Substitutions in a minibinder against a putative acetyltransferase

The target is a putative acetyltransferase from Pseudomonadota, possibly a single domain of it: MDFILAPASANDAETVAELTKELLEEIMAMTGARHFSADTSALATLCREFLAGEDYAAYLACHAGKEVGFITLSETRALYAGGRFGIIPECYVHPAFRGNGLGAKLLAEAREHARSRGWKRLEVTTPPLPVFDRTLQFYQANGFEVAGGRKLKSAIE

The starting minibinder is: SESLLARFQRRMSKVSPTSEATKSSRFLRRLLYALGKAASAAKSKAEADRALDEFLEYVDDMGEPTADEEAQEQYAKVLEELAKFDQ

Computed backbone of the complex, before any changes:
């Protein structure tokens, strides 16, 4: 199955937003929790803003003229990481196209992007386990290893 | 015989410019990006030739695509990569 992978531009913001909504809806459906409330228009506005910066990138995967997956990359920096590195906030393949190696192709694009940016490494956090054990297995099969710790959040008013 | 660069330029000469990002212009940009990347990675003229053949097939399947500014930027990068294989 042939896929075309390319960076997203600001003109792709609506497409990235729709795919992001699909991902978030899947996570909420599988966990039974309502963690996300952004609509597509709000997501597209944010995506346009993020893509205008140099510290954010998105790559789209296309099959037969349709966008069927994406990955996003956010640059950050930390003393523990020894410099600049990348975080993968979103990585999604439409269910109909899973099992065709597209996830691995998206990670390959992310690694090439990381090399071009001089990042020390890539980090990703899975959605909640054990529900998303397949996602963990996907990353481990593609060269990621568990770094430890738990992700915690605190709302700021 | 016609060079890779000349074949590419001849096909792209039939693509109309546009000031607005359309569905076809976004897809053309993505095809140009993929061709440029494949040509950059090609270890032989034969590999670059296969990548160009695939590109031409996809573009012909699009009918009459248009090229916005971002597609034009990718076009320029492809020119540079394919030129490496010309005599």

Every structure and every change in binding described here is a computational prediction, unconfirmed by measurement.

Q: The starting design is our incumbent, the best so far. How do K23→E, F27→I and R30→Q in its second helix look for binding?

A: Very poor: predicted binding deteriorates sharply, with no reliable placement on the target. In the incumbent, K23 grazes target G65, F27 rests against C62 and G65, and R30 forms salt bridges with D12 and E67. Removing positive charge near those acids plausibly hurts, though the substitutions cannot be judged separately.

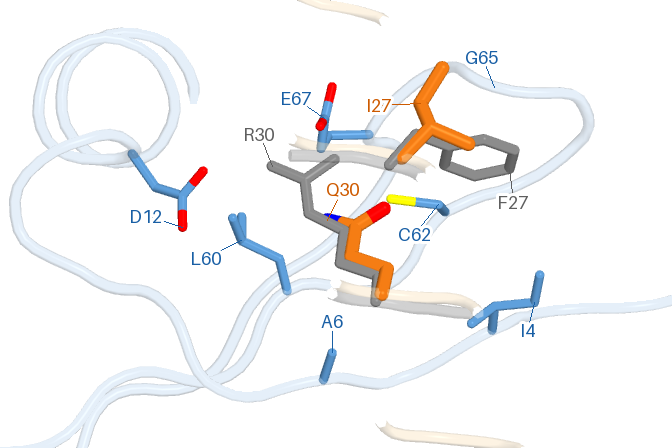
R30→Q and F27→I near target D12, C62, G65 and E67, with old side chains gray, new ones orange and target residues blue. The close-ups each come from a single predicted structure, whose polar contacts are dashed; a bond that most other predictions lack is treated as absent in the text.

Q: After R26→K, F27→W and R29→M, does binding go down?

A: Yes, it is predicted to fall. K26 keeps the salt bridge to target D12, and W27 still covers C62 and G65. Methionine, however, cannot reproduce R29's salt bridge to D12 or its hydrogen bond to the target's P7 backbone. That loss is a likely cost, despite a new hydrogen bond from binder Y33 to target E109.

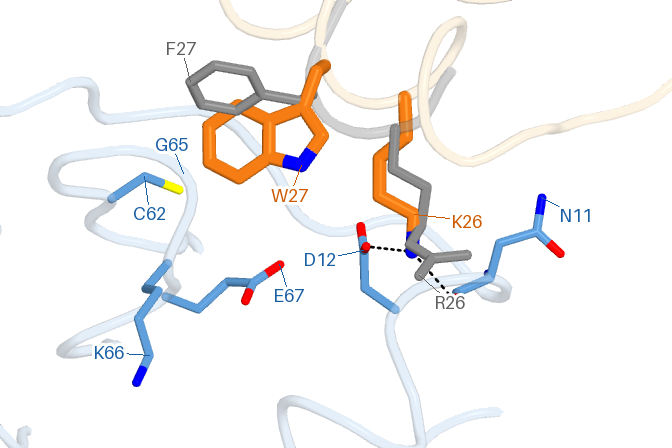
F27→W and R26→K near target N11, D12, C62 and G65.

Q: Would a variant with K23→M, F27→Y and A34→G bind less well than the incumbent?

A: Yes, far less well in the prediction, which finds no convincing complex. Binder K23 and A34 only brush target G65 and I4, so their contacts explain little. Glycine may loosen the second helix, and tyrosine's hydroxyl may fit poorly beside target C62 and G65.

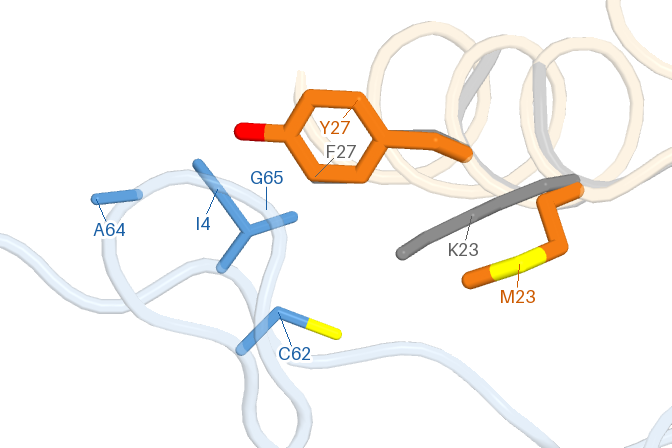
F27→Y and K23→M near target C62 and G65.

Q: How does the combination R29→Q, R30→Q and Y58→F look?

A: Very poor: computed binding drops steeply, and the binder has no dependable position. Both arginines pair with target D12, and glutamine, though polar, has no charge to offer it. That seems a larger disturbance than removing the hydroxyl from Y58, which lies against target I4 from the third helix.

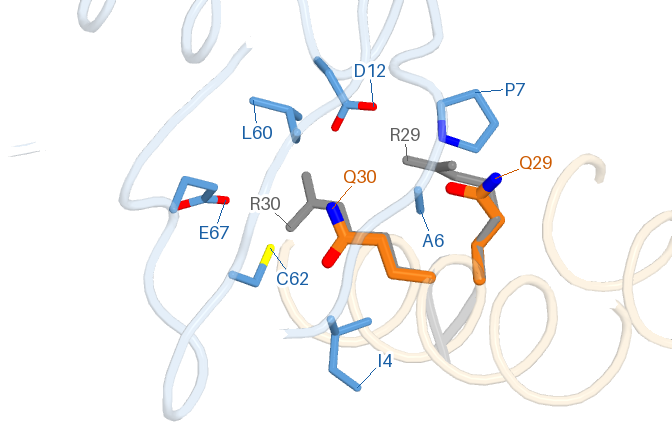
R30→Q and R29→Q, laid onto the earlier design's pose, near target P7, D12 and E67.

Q: Does binding decline with R26→Y, R30→T and Y33→H?

A: Yes, the predicted decline is large, leaving no trustworthy bound arrangement. Again target D12 loses arginine partners, while histidine offers less nonpolar surface than Y33 lays over target A6 and P7. Any of these could contribute.

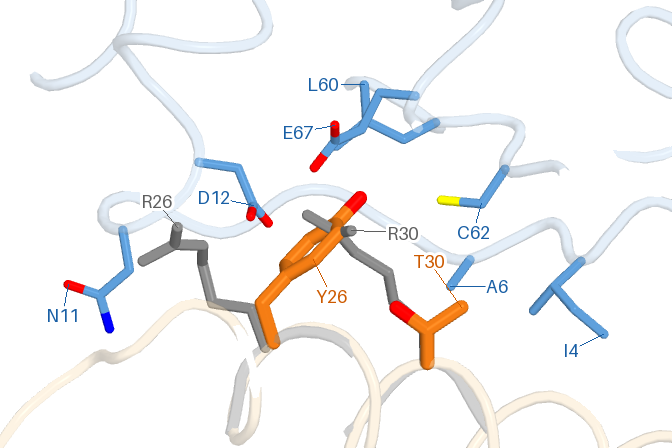
R30→T and R26→Y, laid onto the earlier design's pose, near target N11, D12 and E67.

Q: Would R26→K, R30→S and E70→H weaken binding?

A: Yes, greatly, according to a model that cannot settle on a complex. E70, in the fourth helix, had hydrogen-bonded to target S9. K26 was compatible with docking earlier, so suspicion falls more on H70 and on S30, probably too short to span target D12 and E67.

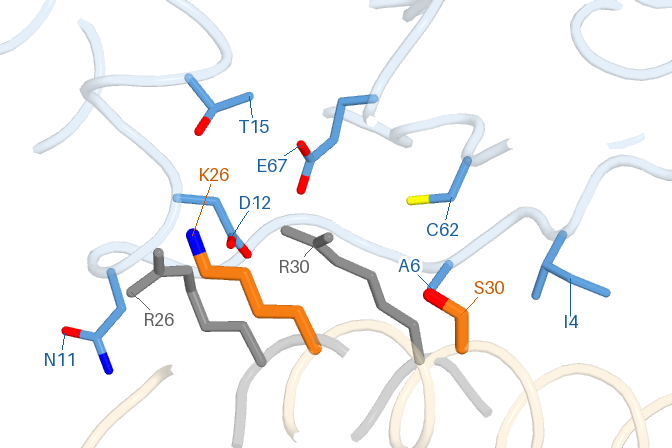
R30→S and R26→K near target N11, D12 and E67.

Q: How do S16→K, S19→K and R30→Y look for binding?

A: Promising: predicted binding improves, and this becomes the incumbent. Y30 keeps the arginine's contacts with target A6 and C62, reaches L60, and replaces the salt bridges to D12 and E67 with hydrogen bonds. Binder R26 eases away from target N11 but gains a salt bridge to E67 and a hydrogen bond to T15. A ring with a polar tip seems to suit this partly nonpolar, partly acidic patch. The loop lysines make no lasting contact, although their charge could share the credit.

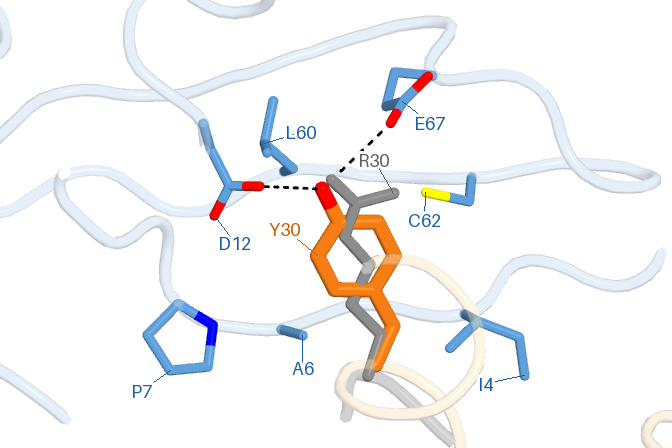
R30→Y near target A6, D12, L60, C62 and E67.

Q: With K19→G, F27→L and Y30→R, does binding go down?

A: Yes, the prediction is weaker. R30 recovers its salt bridges but misses target L60, and binder R26 gives up T15 and E67. L27 touches target G65 but not C62, and position 19 remains out of contact. Restoring charge at 30 apparently does not make up for the losses.

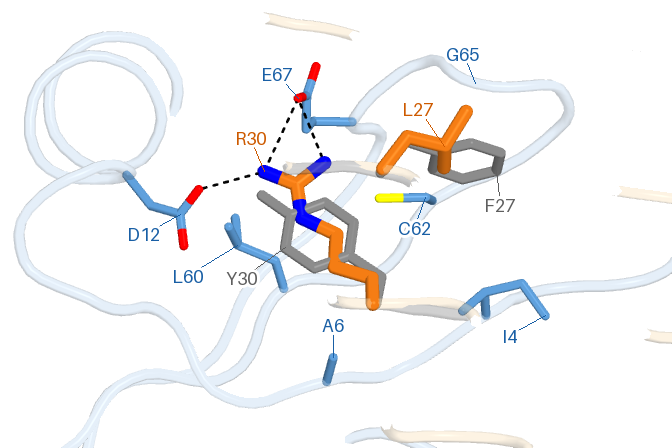
Y30→R and F27→L near target D12, L60, C62, G65 and E67.

Q: Would the variant carrying K23→R and A34→K bind less well?

A: Yes, much less well by computation, with no credible docking. K23→R preserves the charge near target G65. A34→K puts a long, charged side chain where a methyl group just meets target I4, so crowding is a reasonable, unproven explanation.

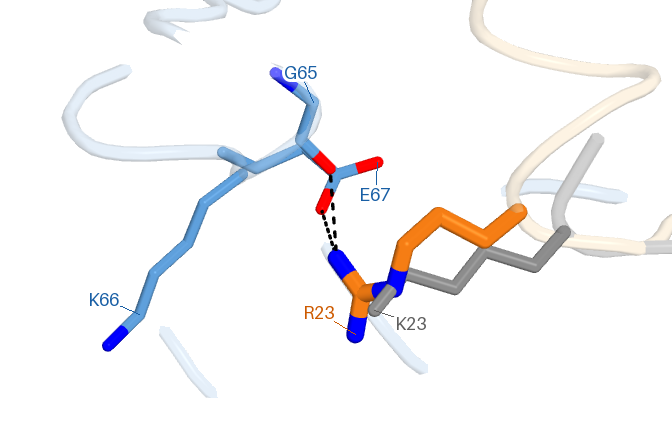
K23→R near target G65, K66 and E67.

Q: What is the outlook for R29→L, Y30→R and E70→D?

A: Poor: modelled binding deteriorates. D70 preserves the hydrogen bonds that E70 now makes to target S9 and N11. But L29 loses hold of target P7 and D12, R30 no longer lies against L60 or C62, and binder R26 trades T15 and E67 for S9. The damage probably centres on the second helix.

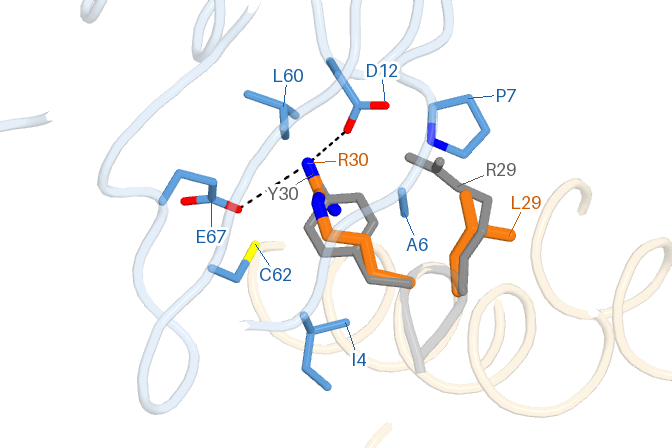
Y30→R and R29→L near target P7, D12, L60, C62 and E67.

Q: After F27→L and D61→E, is binding any lower?

A: No, it is predicted to rise, and both substitutions enter the incumbent. L27 keeps target G65 while releasing C62, and position 61, in the third helix, has no persistent target contact. These contacts do not explain the gain. Leucine also appeared in a losing variant, but there Y30 was removed too.

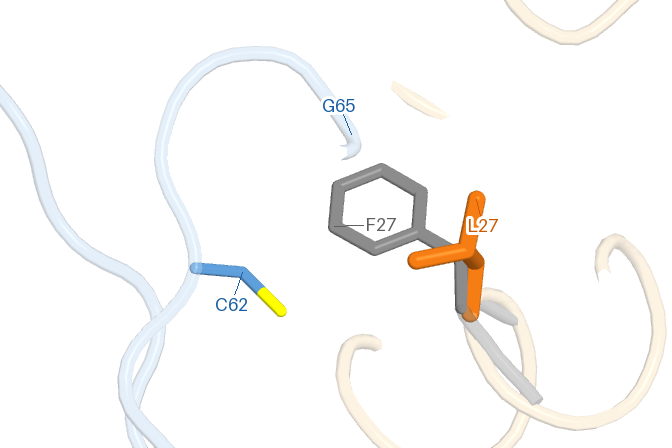
F27→L near target C62 and G65.

Q: Would R11→K, Q74→E and V78→A leave binding weaker than the incumbent's?

A: No, it is expected to be stronger, and all three are carried forward. Binder position 11 lies in the first helix, and 74 and 78 in the fourth. None holds the target before or after. An effect on the binder's own fold is possible, but the interface offers no explanation.

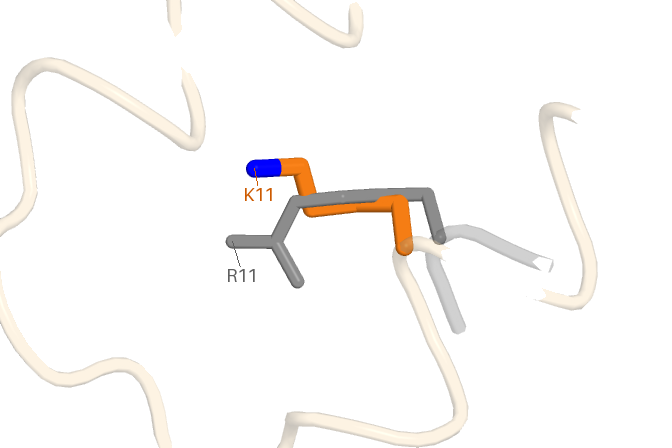
R11→K, with no target residue close enough to be drawn.

Q: How do Y30→R, Y33→W and A41→E look?

A: Very poor: predicted binding falls a long way. W33 extends beyond target A6 and P7 to L5, Y59 and E109, yet broader contact does not rescue the variant. R30 again misses target L60, binder R26 loses T15 and E67, and E41, replacing an uninvolved alanine, probably repels nearby target E112.

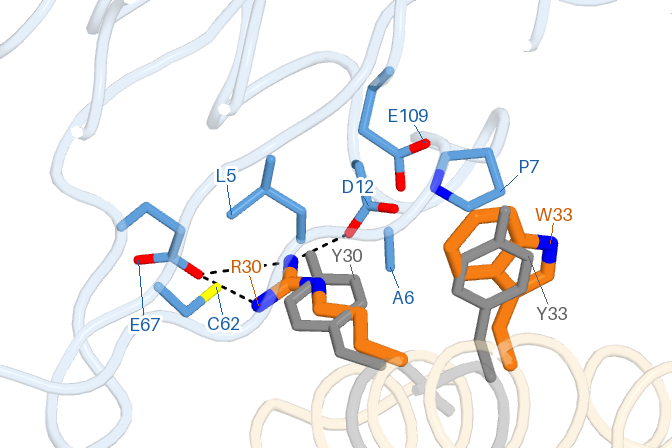
Y30→R and Y33→W near target A6, P7, D12, E67 and E109.

Q: Does binding drop after A34→R, Y58→I and D68→K?

A: Yes, severely in the calculation, and the binder's placement becomes uncertain. Binder A34 and Y58 both border target I4, while loop residue D68 skims N11. Arginine may crowd I4, as suspected for lysine, and isoleucine may not replace the ring at 58.

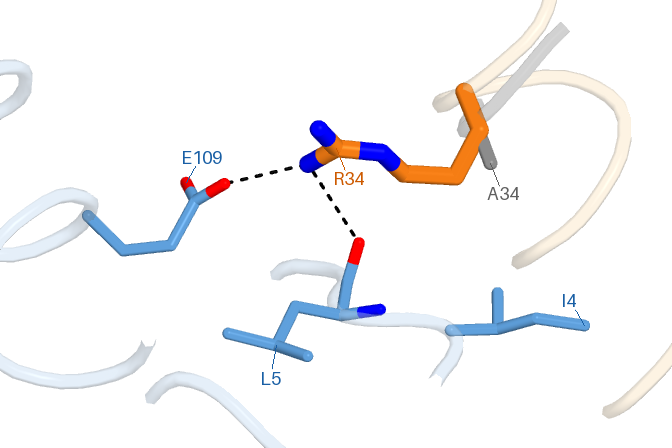
A34→R near target I4, L5 and E109.

Q: Would R26→Y with L31→I bind less well?

A: Yes, predicted binding is far worse, with no well-defined complex. R26 here contacts target N11, bridges to D12 and E67, and hydrogen-bonds to T15, a network that an uncharged ring is unlikely to sustain. Isoleucine's branching near the backbone could also spoil L31's fit against target I4.

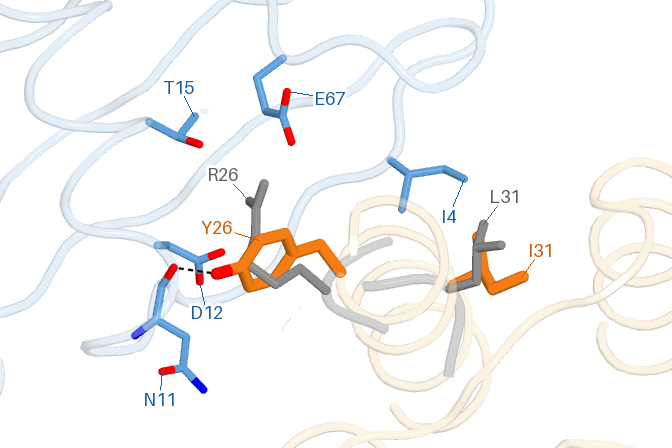
R26→Y and L31→I near target I4, D12, T15 and E67.

Q: How does binding fare with L27→F, Y30→R and A41→E?

A: Poorly: it is computed to weaken. F27 touches target G65 just as leucine does. As in the other reversions to R30, target L60 is left uncovered and binder R26 loses T15 and E67, while E41 again approaches the like charge of target E112. The decline is milder than when W33 accompanied R30 and E41, suggesting that tryptophan's extra reach was no asset.

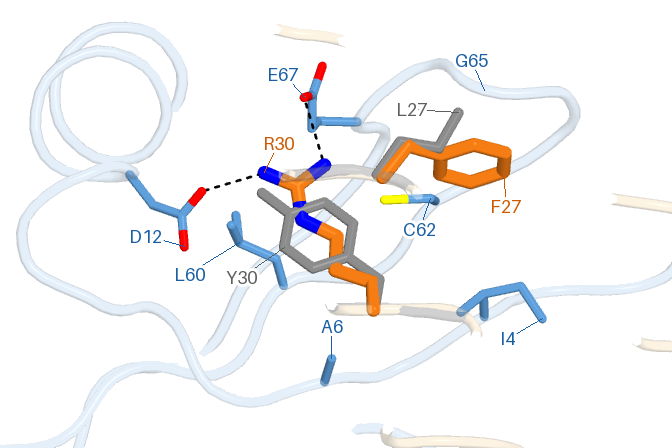
Y30→R and L27→F near target D12, L60, G65 and E67.

Q: After R26→M, L31→S and E70→R, does binding go down?

A: Yes, the predicted fall is steep, and no bound position is convincing. Methionine cannot make R26's salt bridges, serine withdraws nonpolar bulk from target I4, and R70 reverses the charge of the residue bonded to target S9 and N11. Their separate costs are unknown.

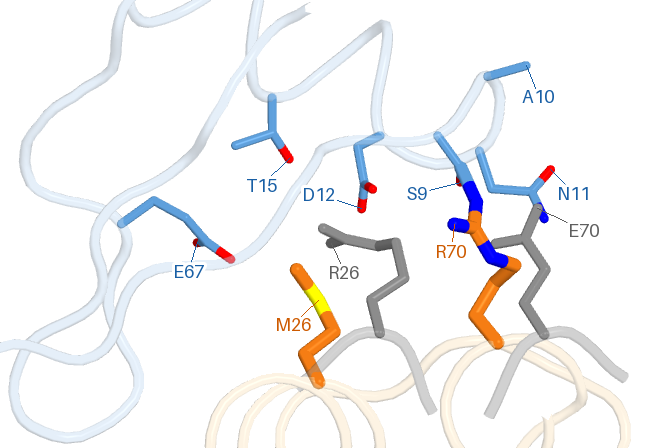
R26→M and E70→R near target S9, N11, D12 and E67.

Q: Would Y33→A and K37→R bind less well than the incumbent?

A: Yes, far less well as modelled, without a reliable complex. Arginine could in principle keep K37's salt bridges to target E109 and E112, whereas alanine removes the ring covering A6 and P7. The missing ring is the likelier cause, although it is not tested alone.

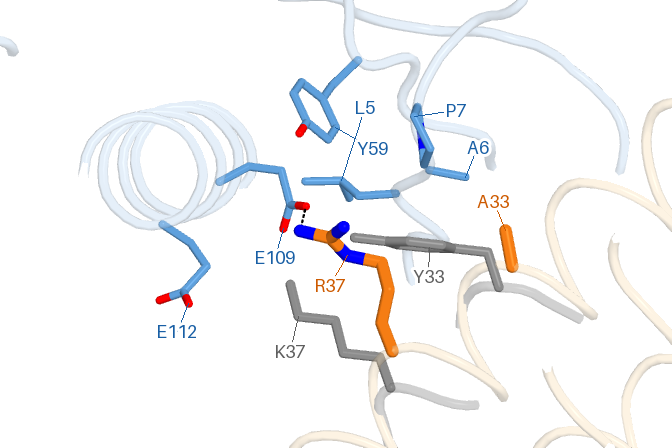
Y33→A and K37→R near target A6, P7, E109 and E112.

The best design overall carries R11→K, S16→K, S19→K, F27→L, R30→Y, D61→E, Q74→E and V78→A, and is predicted to bind far better than the start, with a confidently modelled interface: SESLLARFQRKMSKVKPTKEATKSSRLLRYLLYALGKAASAAKSKAEADRALDEFLEYVDEMGEPTADEEAQEEYAKALEELAKFDQ

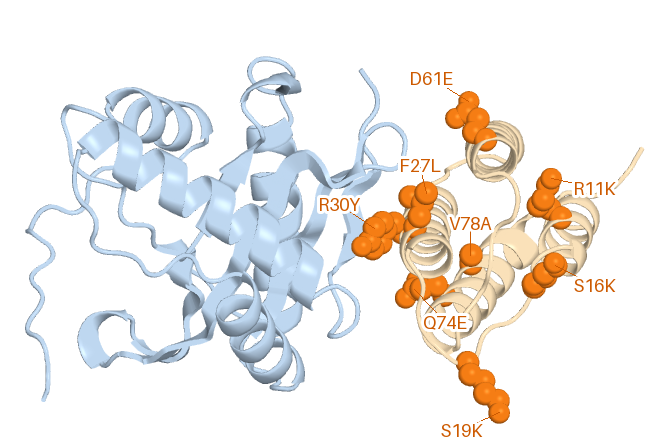
The whole final complex, with the target pale blue, the binder pale orange and side chains that differ from the start as orange spheres.

What does this target want? The predictions favor a binder whose second helix combines positive charge with nonpolar cover. Arginines at binder positions 26 and 29 engage target D12, R26 and K23 pair with E67, and K37 meets E109 and E112. At 30 they favor tyrosine, whose ring lies over target A6, L60 and C62 while its hydroxyl bonds to the acids. Binder Y33 covers target A6 and P7, L31 and Y58 lie against I4, leucine suffices at 27 beside G65, and an acidic side chain at 70 bonds to S9 and N11.

The predictions disfavor uncharged residues at 26 or 29, glutamine, threonine or serine at 30, replacing the tyrosine at 33, long basic side chains at 34, and an acid at 41 near target E112. Since every step combines substitutions, these preferences are inferences from the pattern across variants.